Researcher: A helical phenylalanine with several acidic residues nearby marks this site on a bacterial barstar (barnase inhibitor) domain-containing protein.

The target is: MNTNKKIIDINLLKLKTKQNFLNTLNQELNFPSYFGSNLDALDECMRDLSWIQEKEIILNFNNINKLKDRNSELYHLIHDASSFYKQYWEENNHEKIVTINF

The starting nanobody is: QVQLQESGGGLVQAGGSLRLSCAASGNDLDIHFAGWYRQAPGKEREFVAGIRRTRTATADSVKGRFTISRDNAKNTVYLQMNSLKPEDTAVYYCAAVSSITLGLYWGQGTQVTVSS

In silico complex, binder last:
């Protein structure tokens, strides 16, 4: 596997709670041990990602439209957060390339 | 529990301005996300603008015309709407996500009508 790119696929249909979403990102992106498992901590970690050695990260949130039908509240939490993270990585001049697809 | 109350809606001529307010009250008020959505007749509710702590995001259709801000001391979020167009006519809803409960809360909506 090429170590310059990290691809992470998350099936949103496996998530039932908002805490599941935080925990899943923590696990998939290997957040630092001081991660407090709250939205502020999530935002800080998602704007950093410096502990990940790959220069390019592709994060795919699969089935978001199906989540909208099943769990509107969880959908909005994930969609709104993802929109802010996508905008952050697209707007600024970063050494790391982070692509968020949803 | 978080309760959201919108105010500031009304009738305005095209080119005019309105300022919407959304006051949050209730227990454990640590609001992580606050934002505005709107719904025109026959259309789906759409995102307008949001604020997460100090960062803002604004929909392309209103970029440069609408500005979101918050006053944490008053637990209030504002939407300044300038250069209003008839296309901006909708019911505007405040939404918030609590840092504590992760719950999504909606206001009852306020009508904005822009006449040509």
């Amino acid at each position: 596997m090429n170590t310059n790119k990290k691809i992470i696929d998350i099936n949103l249909l496996k998530l039932k709670t908002k805490q599941n979403f935080l925990n899943t990102l923590n696990q998939e992106l290997n957040f630092p041990s001081y991660f407090g498992s709250n939205l502020d901590a999530l935002d800080e970690c998602m704007r950093d990602l410096s502990w990940i050695q790959e220069k390019e990260i592709i994060l795919n949130f699969n089935n978001i439209n199906k989540l909208k039908d099943r769990n509107s509240e969880l959908y909005h939490l994930i969609h709104d957060a993802s929109s802010f993270y996508k905008q952050y990585w697209e707007e600024n001049n970063h050494e790391k390339i982070v692509t968020i697809n949803f | 529990q978080v309760q959201l109350q919108e105010s500031g809606g009304g009738l305005v001529q095209a080119g005019g301005s309105l300022r919407l307010s959304c006051a949050a009250s209730g227990n454990d008020l640590d609001i992580h996300f606050a934002g505005w959505y709107r719904q025109a007749p026959g259309k789906e509710r759409e995102f307008v603008a949001g604020i997460r702590r100090t960062r803002t995001a604004t929909a392309d259709s209103v970029k440069g015309r609408f500005t979101i801000s918050r006053d944490n001391a008053k637990n209030t979020v504002y939407l300044q709407m300038n250069s209003l167009k008839p296309e901006d006519t909708a019911v505007y809803y405040c939404a918030a996500v609590s840092s504590i409960t992760l719950g999504l809360y909606w206001g009852q909506g306020t009508q904005v009508t822009v006449s040509s």

How should I read the results?

Modeller: Every structure and binding effect here is a computed prediction, not a measurement. Numbering is sequential along each chain, without an antibody scheme. Each variant is compared with the reference, the best design so far.

Researcher: Take the binder's H32→W, in CDR1. The histidine rests on target L39 and D40 and hydrogen-bonds to D40 and D43.

Modeller: It ranks worse, with no reliable pose. The larger ring may not fit in this setting.

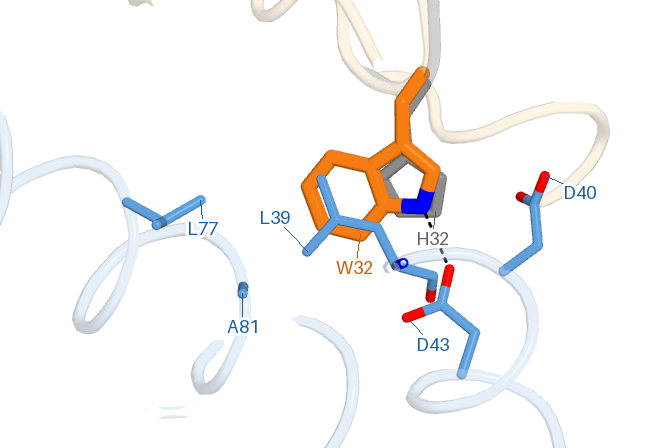
H32→W near target L39, D40 and D43, with the old side chain gray, the new one orange and target residues blue. These views use one predicted model apiece and draw its polar contacts as dashes; the text counts only contacts that most of the models share.

Researcher: What about L104→E in CDR3? The leucine lies against target E73 and H76, its backbone bonded to E73.

Modeller: The ranking holds about level. Glutamate hydrogen-bonds to H76 but sits near the like charge of E73, and these effects may cancel. Binder V97 and S99 also gain contacts around target L39.

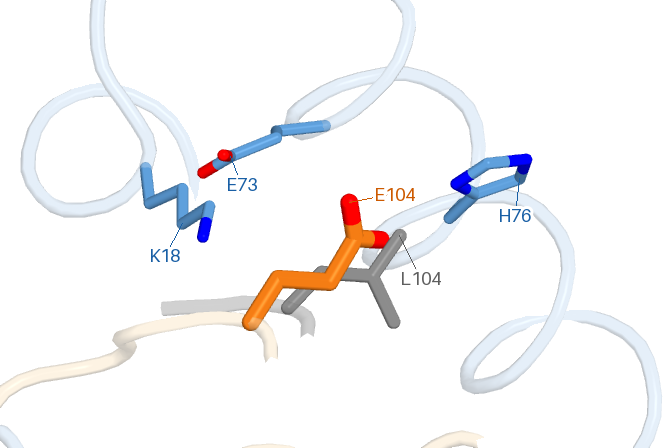
L104→E with target K18, E73 and H76.

Researcher: In CDR2, R53 forms a salt bridge with target D40. How does R53→L fare?

Modeller: Worse than the reference, and its placement is uncertain. Leucine cannot pair with a carboxylate, which probably matters.

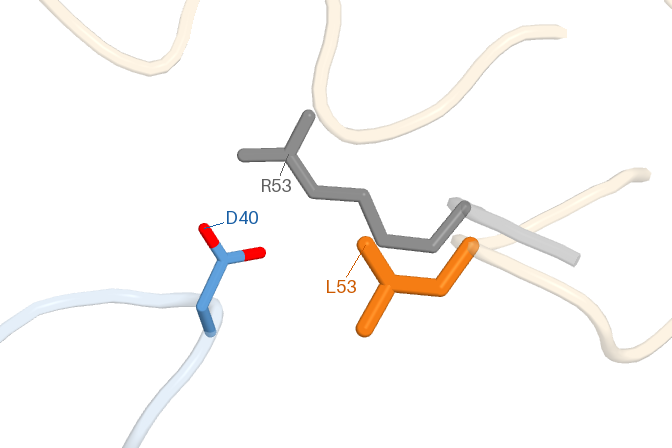
R53→L with target D40.

Researcher: And H32→P + A57→S + L102→R + L104→F? Besides the H32 and L104 contacts, A57 touches target F84, while L102 meets K18 and L39 and bonds to K18 through its backbone.

Modeller: That variant ranks worse and yields no dependable pose. Proline removes the histidine's hydrogen bonds and arginine may repel K18, but no single substitution can be blamed.

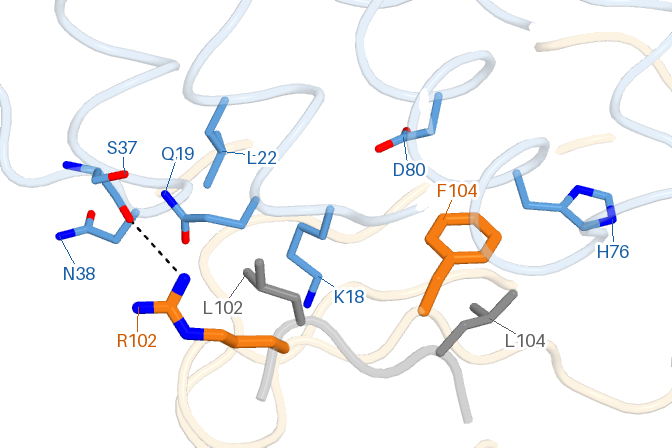
L102→R + L104→F with target residues including K18, N38 and H76.

Researcher: S99 in CDR3 only grazes target D40. What does S99→E do?

Modeller: It ranks better and becomes the reference. Glutamate lies along target N38, L39 and D40 and hydrogen-bonds to the backbone of the last two. Backbone NH groups at the start of a helix suit a carboxylate, which may outweigh the nearby charge of D40.

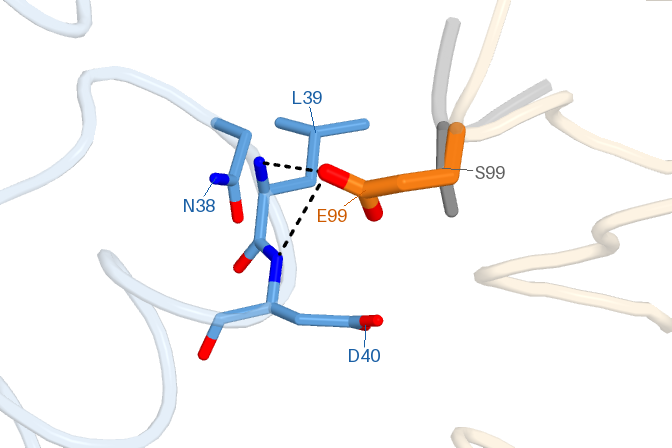
S99→E with target N38, L39 and D40.

Researcher: How about L104→F alone, replacing the leucine against target E73 and H76?

Modeller: There is little change in rank, so leucine stays. The ring contacts H76 but gives up the backbone bond to E73, apparently an even trade.

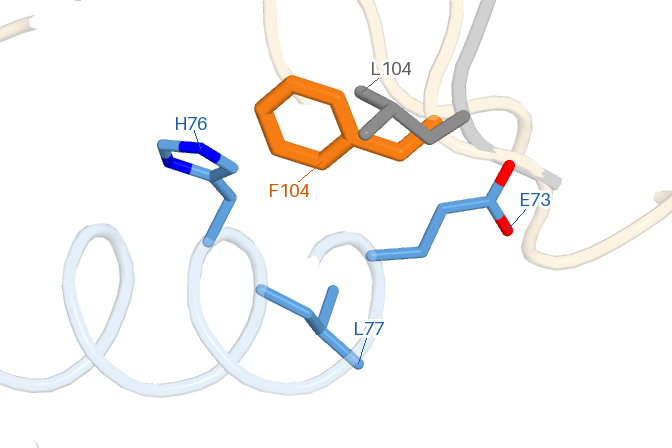
L104→F with target E73, H76 and L77.

Researcher: With E99 present, H32 still touches target L39 and bonds to D40 and D43. What happens with H32→W now?

Modeller: It ranks far worse, without a trustworthy pose. E99 alone evidently does not make tryptophan acceptable.

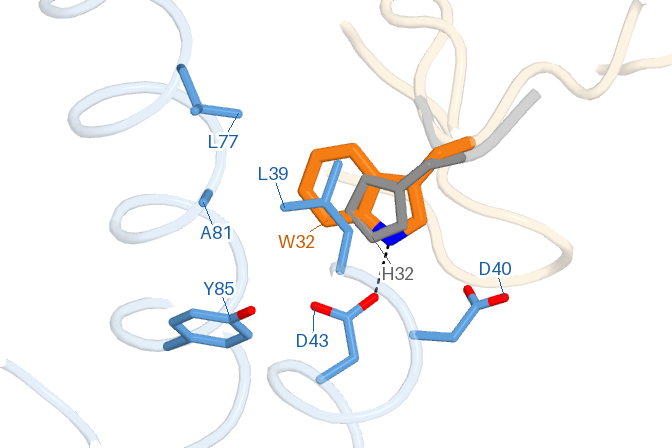
H32→W with target residues including L39, D40 and D43.

Researcher: Consider G50→K in CDR2, where glycine just brushes target F84.

Modeller: This ranks far worse, and no pose is convincing. A long, charged side chain probably lacks room beside F84.

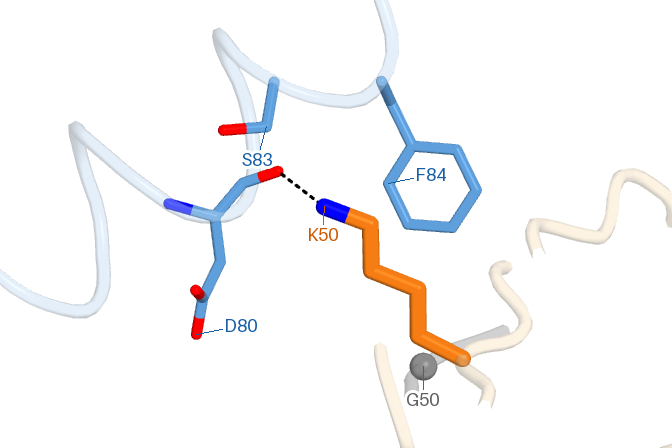
G50→K with target D80, S83 and F84.

Researcher: What of E99→T, replacing the glutamate that bonds to the target backbone at L39 and D40?

Modeller: Threonine ranks worse and leaves the pose unresolved. Short and neutral, it presumably cannot reproduce those bonds.

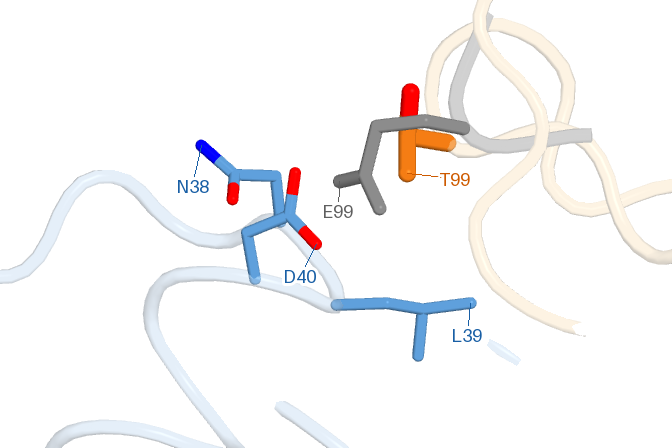
E99→T with target N38, L39 and D40.

Researcher: Take H32→W + A57→L + L102→E + L104→F. On the target, H32 contacts L39, D40 and D43; A57, F84; L102, K18 and L39; and L104, E73 and H76.

Modeller: Together they rank far better, and all four enter the reference. W32 spreads across target L39, D40, D43, L77 and A81, bonding to D43 and the L39 backbone. L57 covers S83, F84 and Q87, E102 rests against K18, and F104 against E73 and H76. Broader packing may explain the gain, though none earns individual credit. Tryptophan fared poorly twice on its own, so its value seems to depend on the accompanying substitutions.

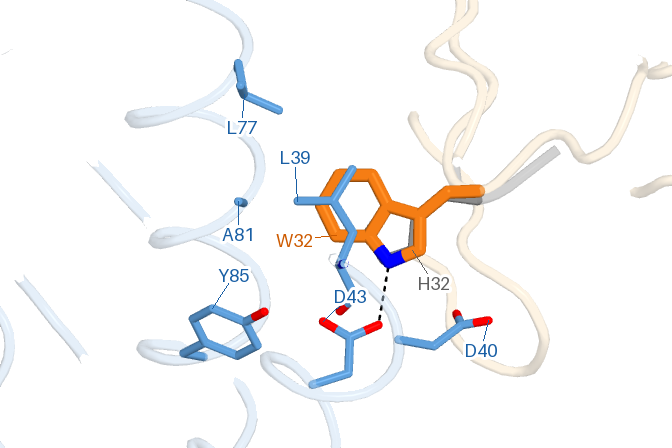
H32→W with target residues including L39, D43, L77 and A81.

Researcher: Binder R52 pairs with target D43 and leans on F84. What follows from R52→M?

Modeller: The variant ranks better and is carried forward. Methionine nestles against target A81, F84 and Y85, a largely nonpolar patch that likely suits a flexible, uncharged chain. Binder R55 takes over the salt bridge to D43, W32 now bonds to D40 instead, and the T56 backbone regains a bond to Q87.

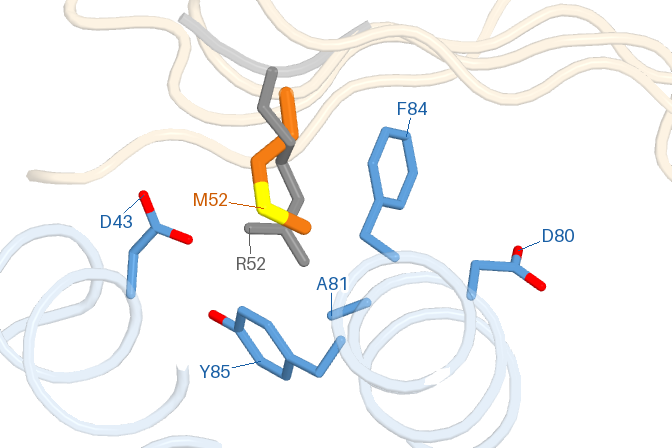
R52→M with target residues including D43, A81, F84 and Y85.

Researcher: And I51→L + R55→I + L57→E + F104→L? I51 skims target F84, R55 pairs with D43 and touches R47, L57 covers S83, F84 and Q87, and F104 meets E73, H76 and L77.

Modeller: The set ranks far worse. L51 still only skims F84, I55 moves onto F84, E57 bonds to its backbone but leaves S83, and L104 regains the E73 bond but misses L77. Losing the D43 salt bridge and some nonpolar packing could explain it, though the causes cannot be separated.

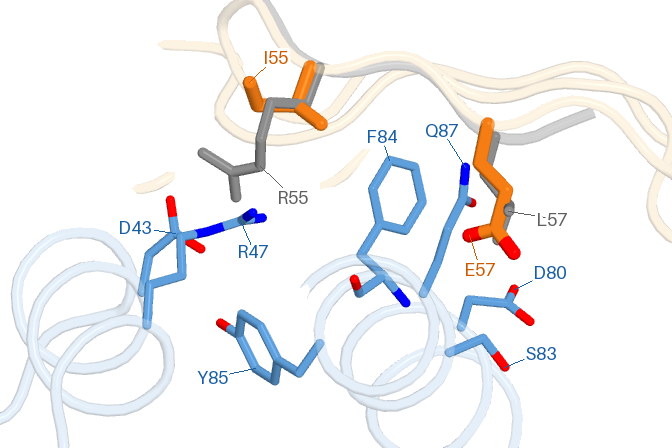
L57→E + R55→I with target residues including D43, R47, F84 and Q87.

Researcher: E99→D keeps the charge at the position that bonds to the target's L39 and D40 backbone. How does it compare?

Modeller: It ranks worse. Aspartate keeps those bonds and even adds a salt bridge to target K18, but binder W32 and T56 lose their bonds to D40 and Q87. The shorter chain may pull the binder out of position.

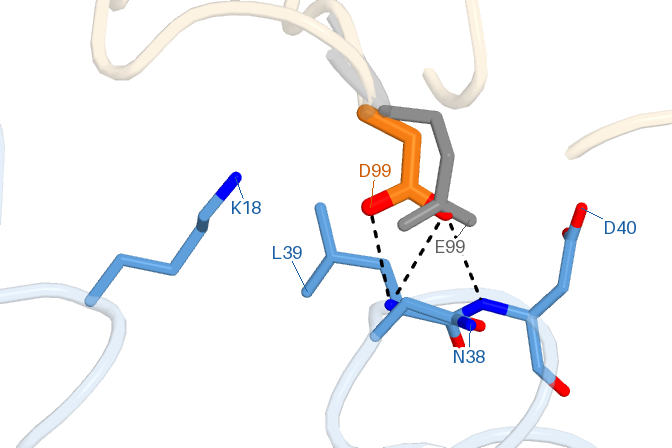
E99→D with target K18, N38, L39 and D40.

Researcher: And E99→Y, at that same spot against target N38 and L39?

Modeller: Tyrosine ranks far worse. It merely rests on D40, without the backbone bonds, and binder R55 loses its salt bridge to D43. W32 gains contacts with D43 and L77, but these apparently cannot replace the carboxylate's anchoring.

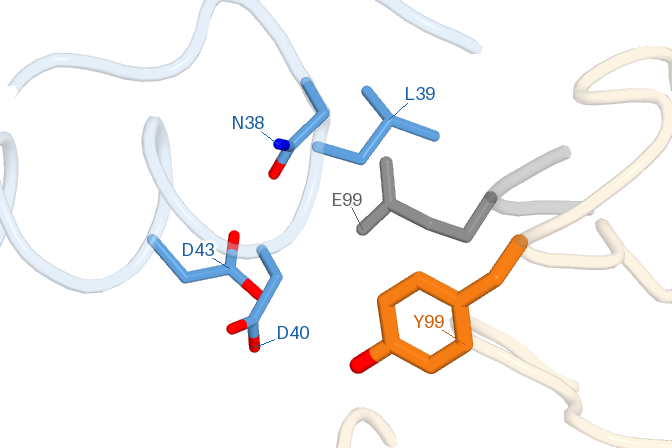
E99→Y with target N38, L39, D40 and D43.

Researcher: What does R53→G do, given the arginine's salt bridge to target D40?

Modeller: It leaves the design ranking worse. Glycine makes no lasting contact, W32 loses its bond to D40, and M52 leaves Y85. Since leucine also fell short, the positive charge is probably what counts.

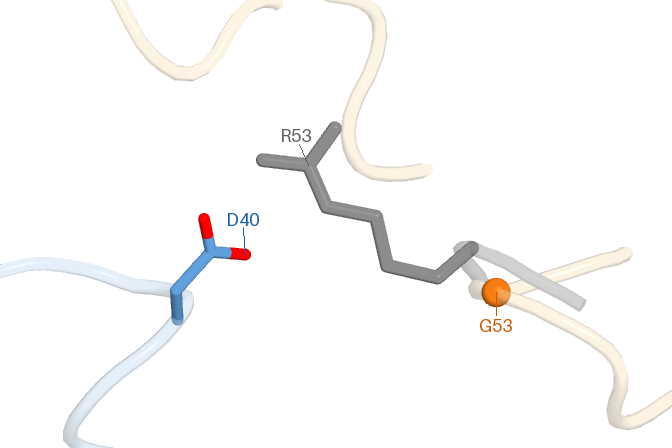
R53→G with target D40.

Researcher: Consider W32→Y + M52→G + L57→R + E99→S. On the target, W32 covers L39, D40 and A81; M52, A81, F84 and Y85; L57, S83, F84 and Q87; and E99 bonds to the L39 and D40 backbone.

Modeller: That combination ranks far worse, with no credible pose. It alters several packing residues and the acidic anchor at once, so their shares are unknown.

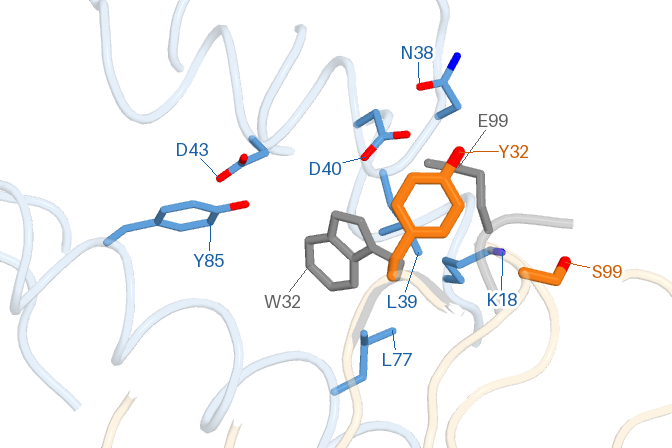
W32→Y + E99→S laid onto the reference pose, with target residues including N38, L39 and D40.

Researcher: What about S98→G in CDR3? The serine hardly reaches target K18 and L39.

Modeller: Glycine ranks worse while remaining just as peripheral. The contacts do not explain this; added loop flexibility is one possibility.

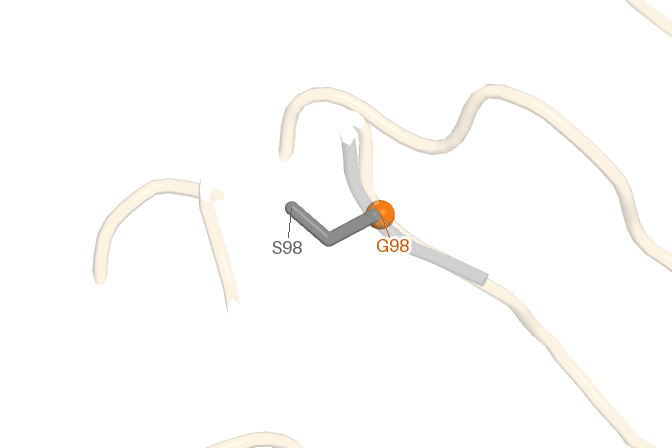
S98→G, with no target residue close enough to draw.

Researcher: Which design comes out on top?

Modeller: The one carrying H32→W + R52→M + A57→L + S99→E + L102→E + L104→F. It ranks far better than the start, with a confidently predicted interface.

Its sequence is: QVQLQESGGGLVQAGGSLRLSCAASGNDLDIWFAGWYRQAPGKEREFVAGIMRTRTLTADSVKGRFTISRDNAKNTVYLQMNSLKPEDTAVYYCAAVSEITEGFYWGQGTQVTVSS

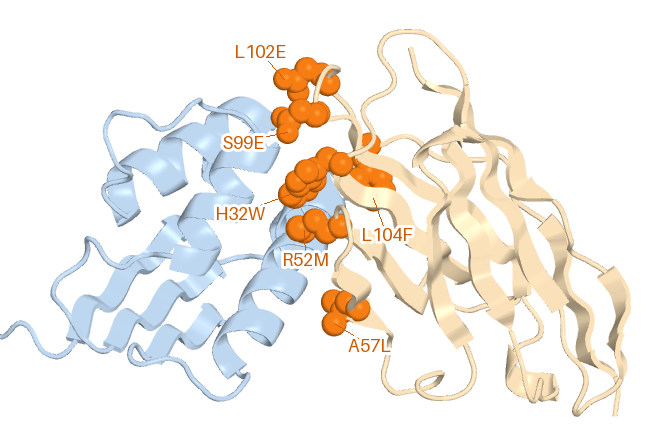
The final complex, target pale blue and binder pale orange, with side chains that differ from the start as orange spheres.

Researcher: So what does this target want from a binder?

Modeller: The predictions favor nonpolar packing flanked by well-placed charges. Binder F33, M52 and L57 gather around target F84, while W32 covers L39 and A81, though tryptophan helps only as part of a combination. Glutamate at binder 99 anchors to the L39 and D40 backbone, outranking serine, threonine, aspartate and tyrosine. Arginines at 53 and 55 pair with target D40 and D43.

Binder 104, against target E73 and H76, seems more tolerant, and E102 sits by K18. The framework's Y37 and E44 engage target D80 and K68, though neither is varied.

The predictions argue against lysine at binder 50, glycine at 98, removing the charge at 53, or trading away the glutamate at 99, even for an extra salt bridge.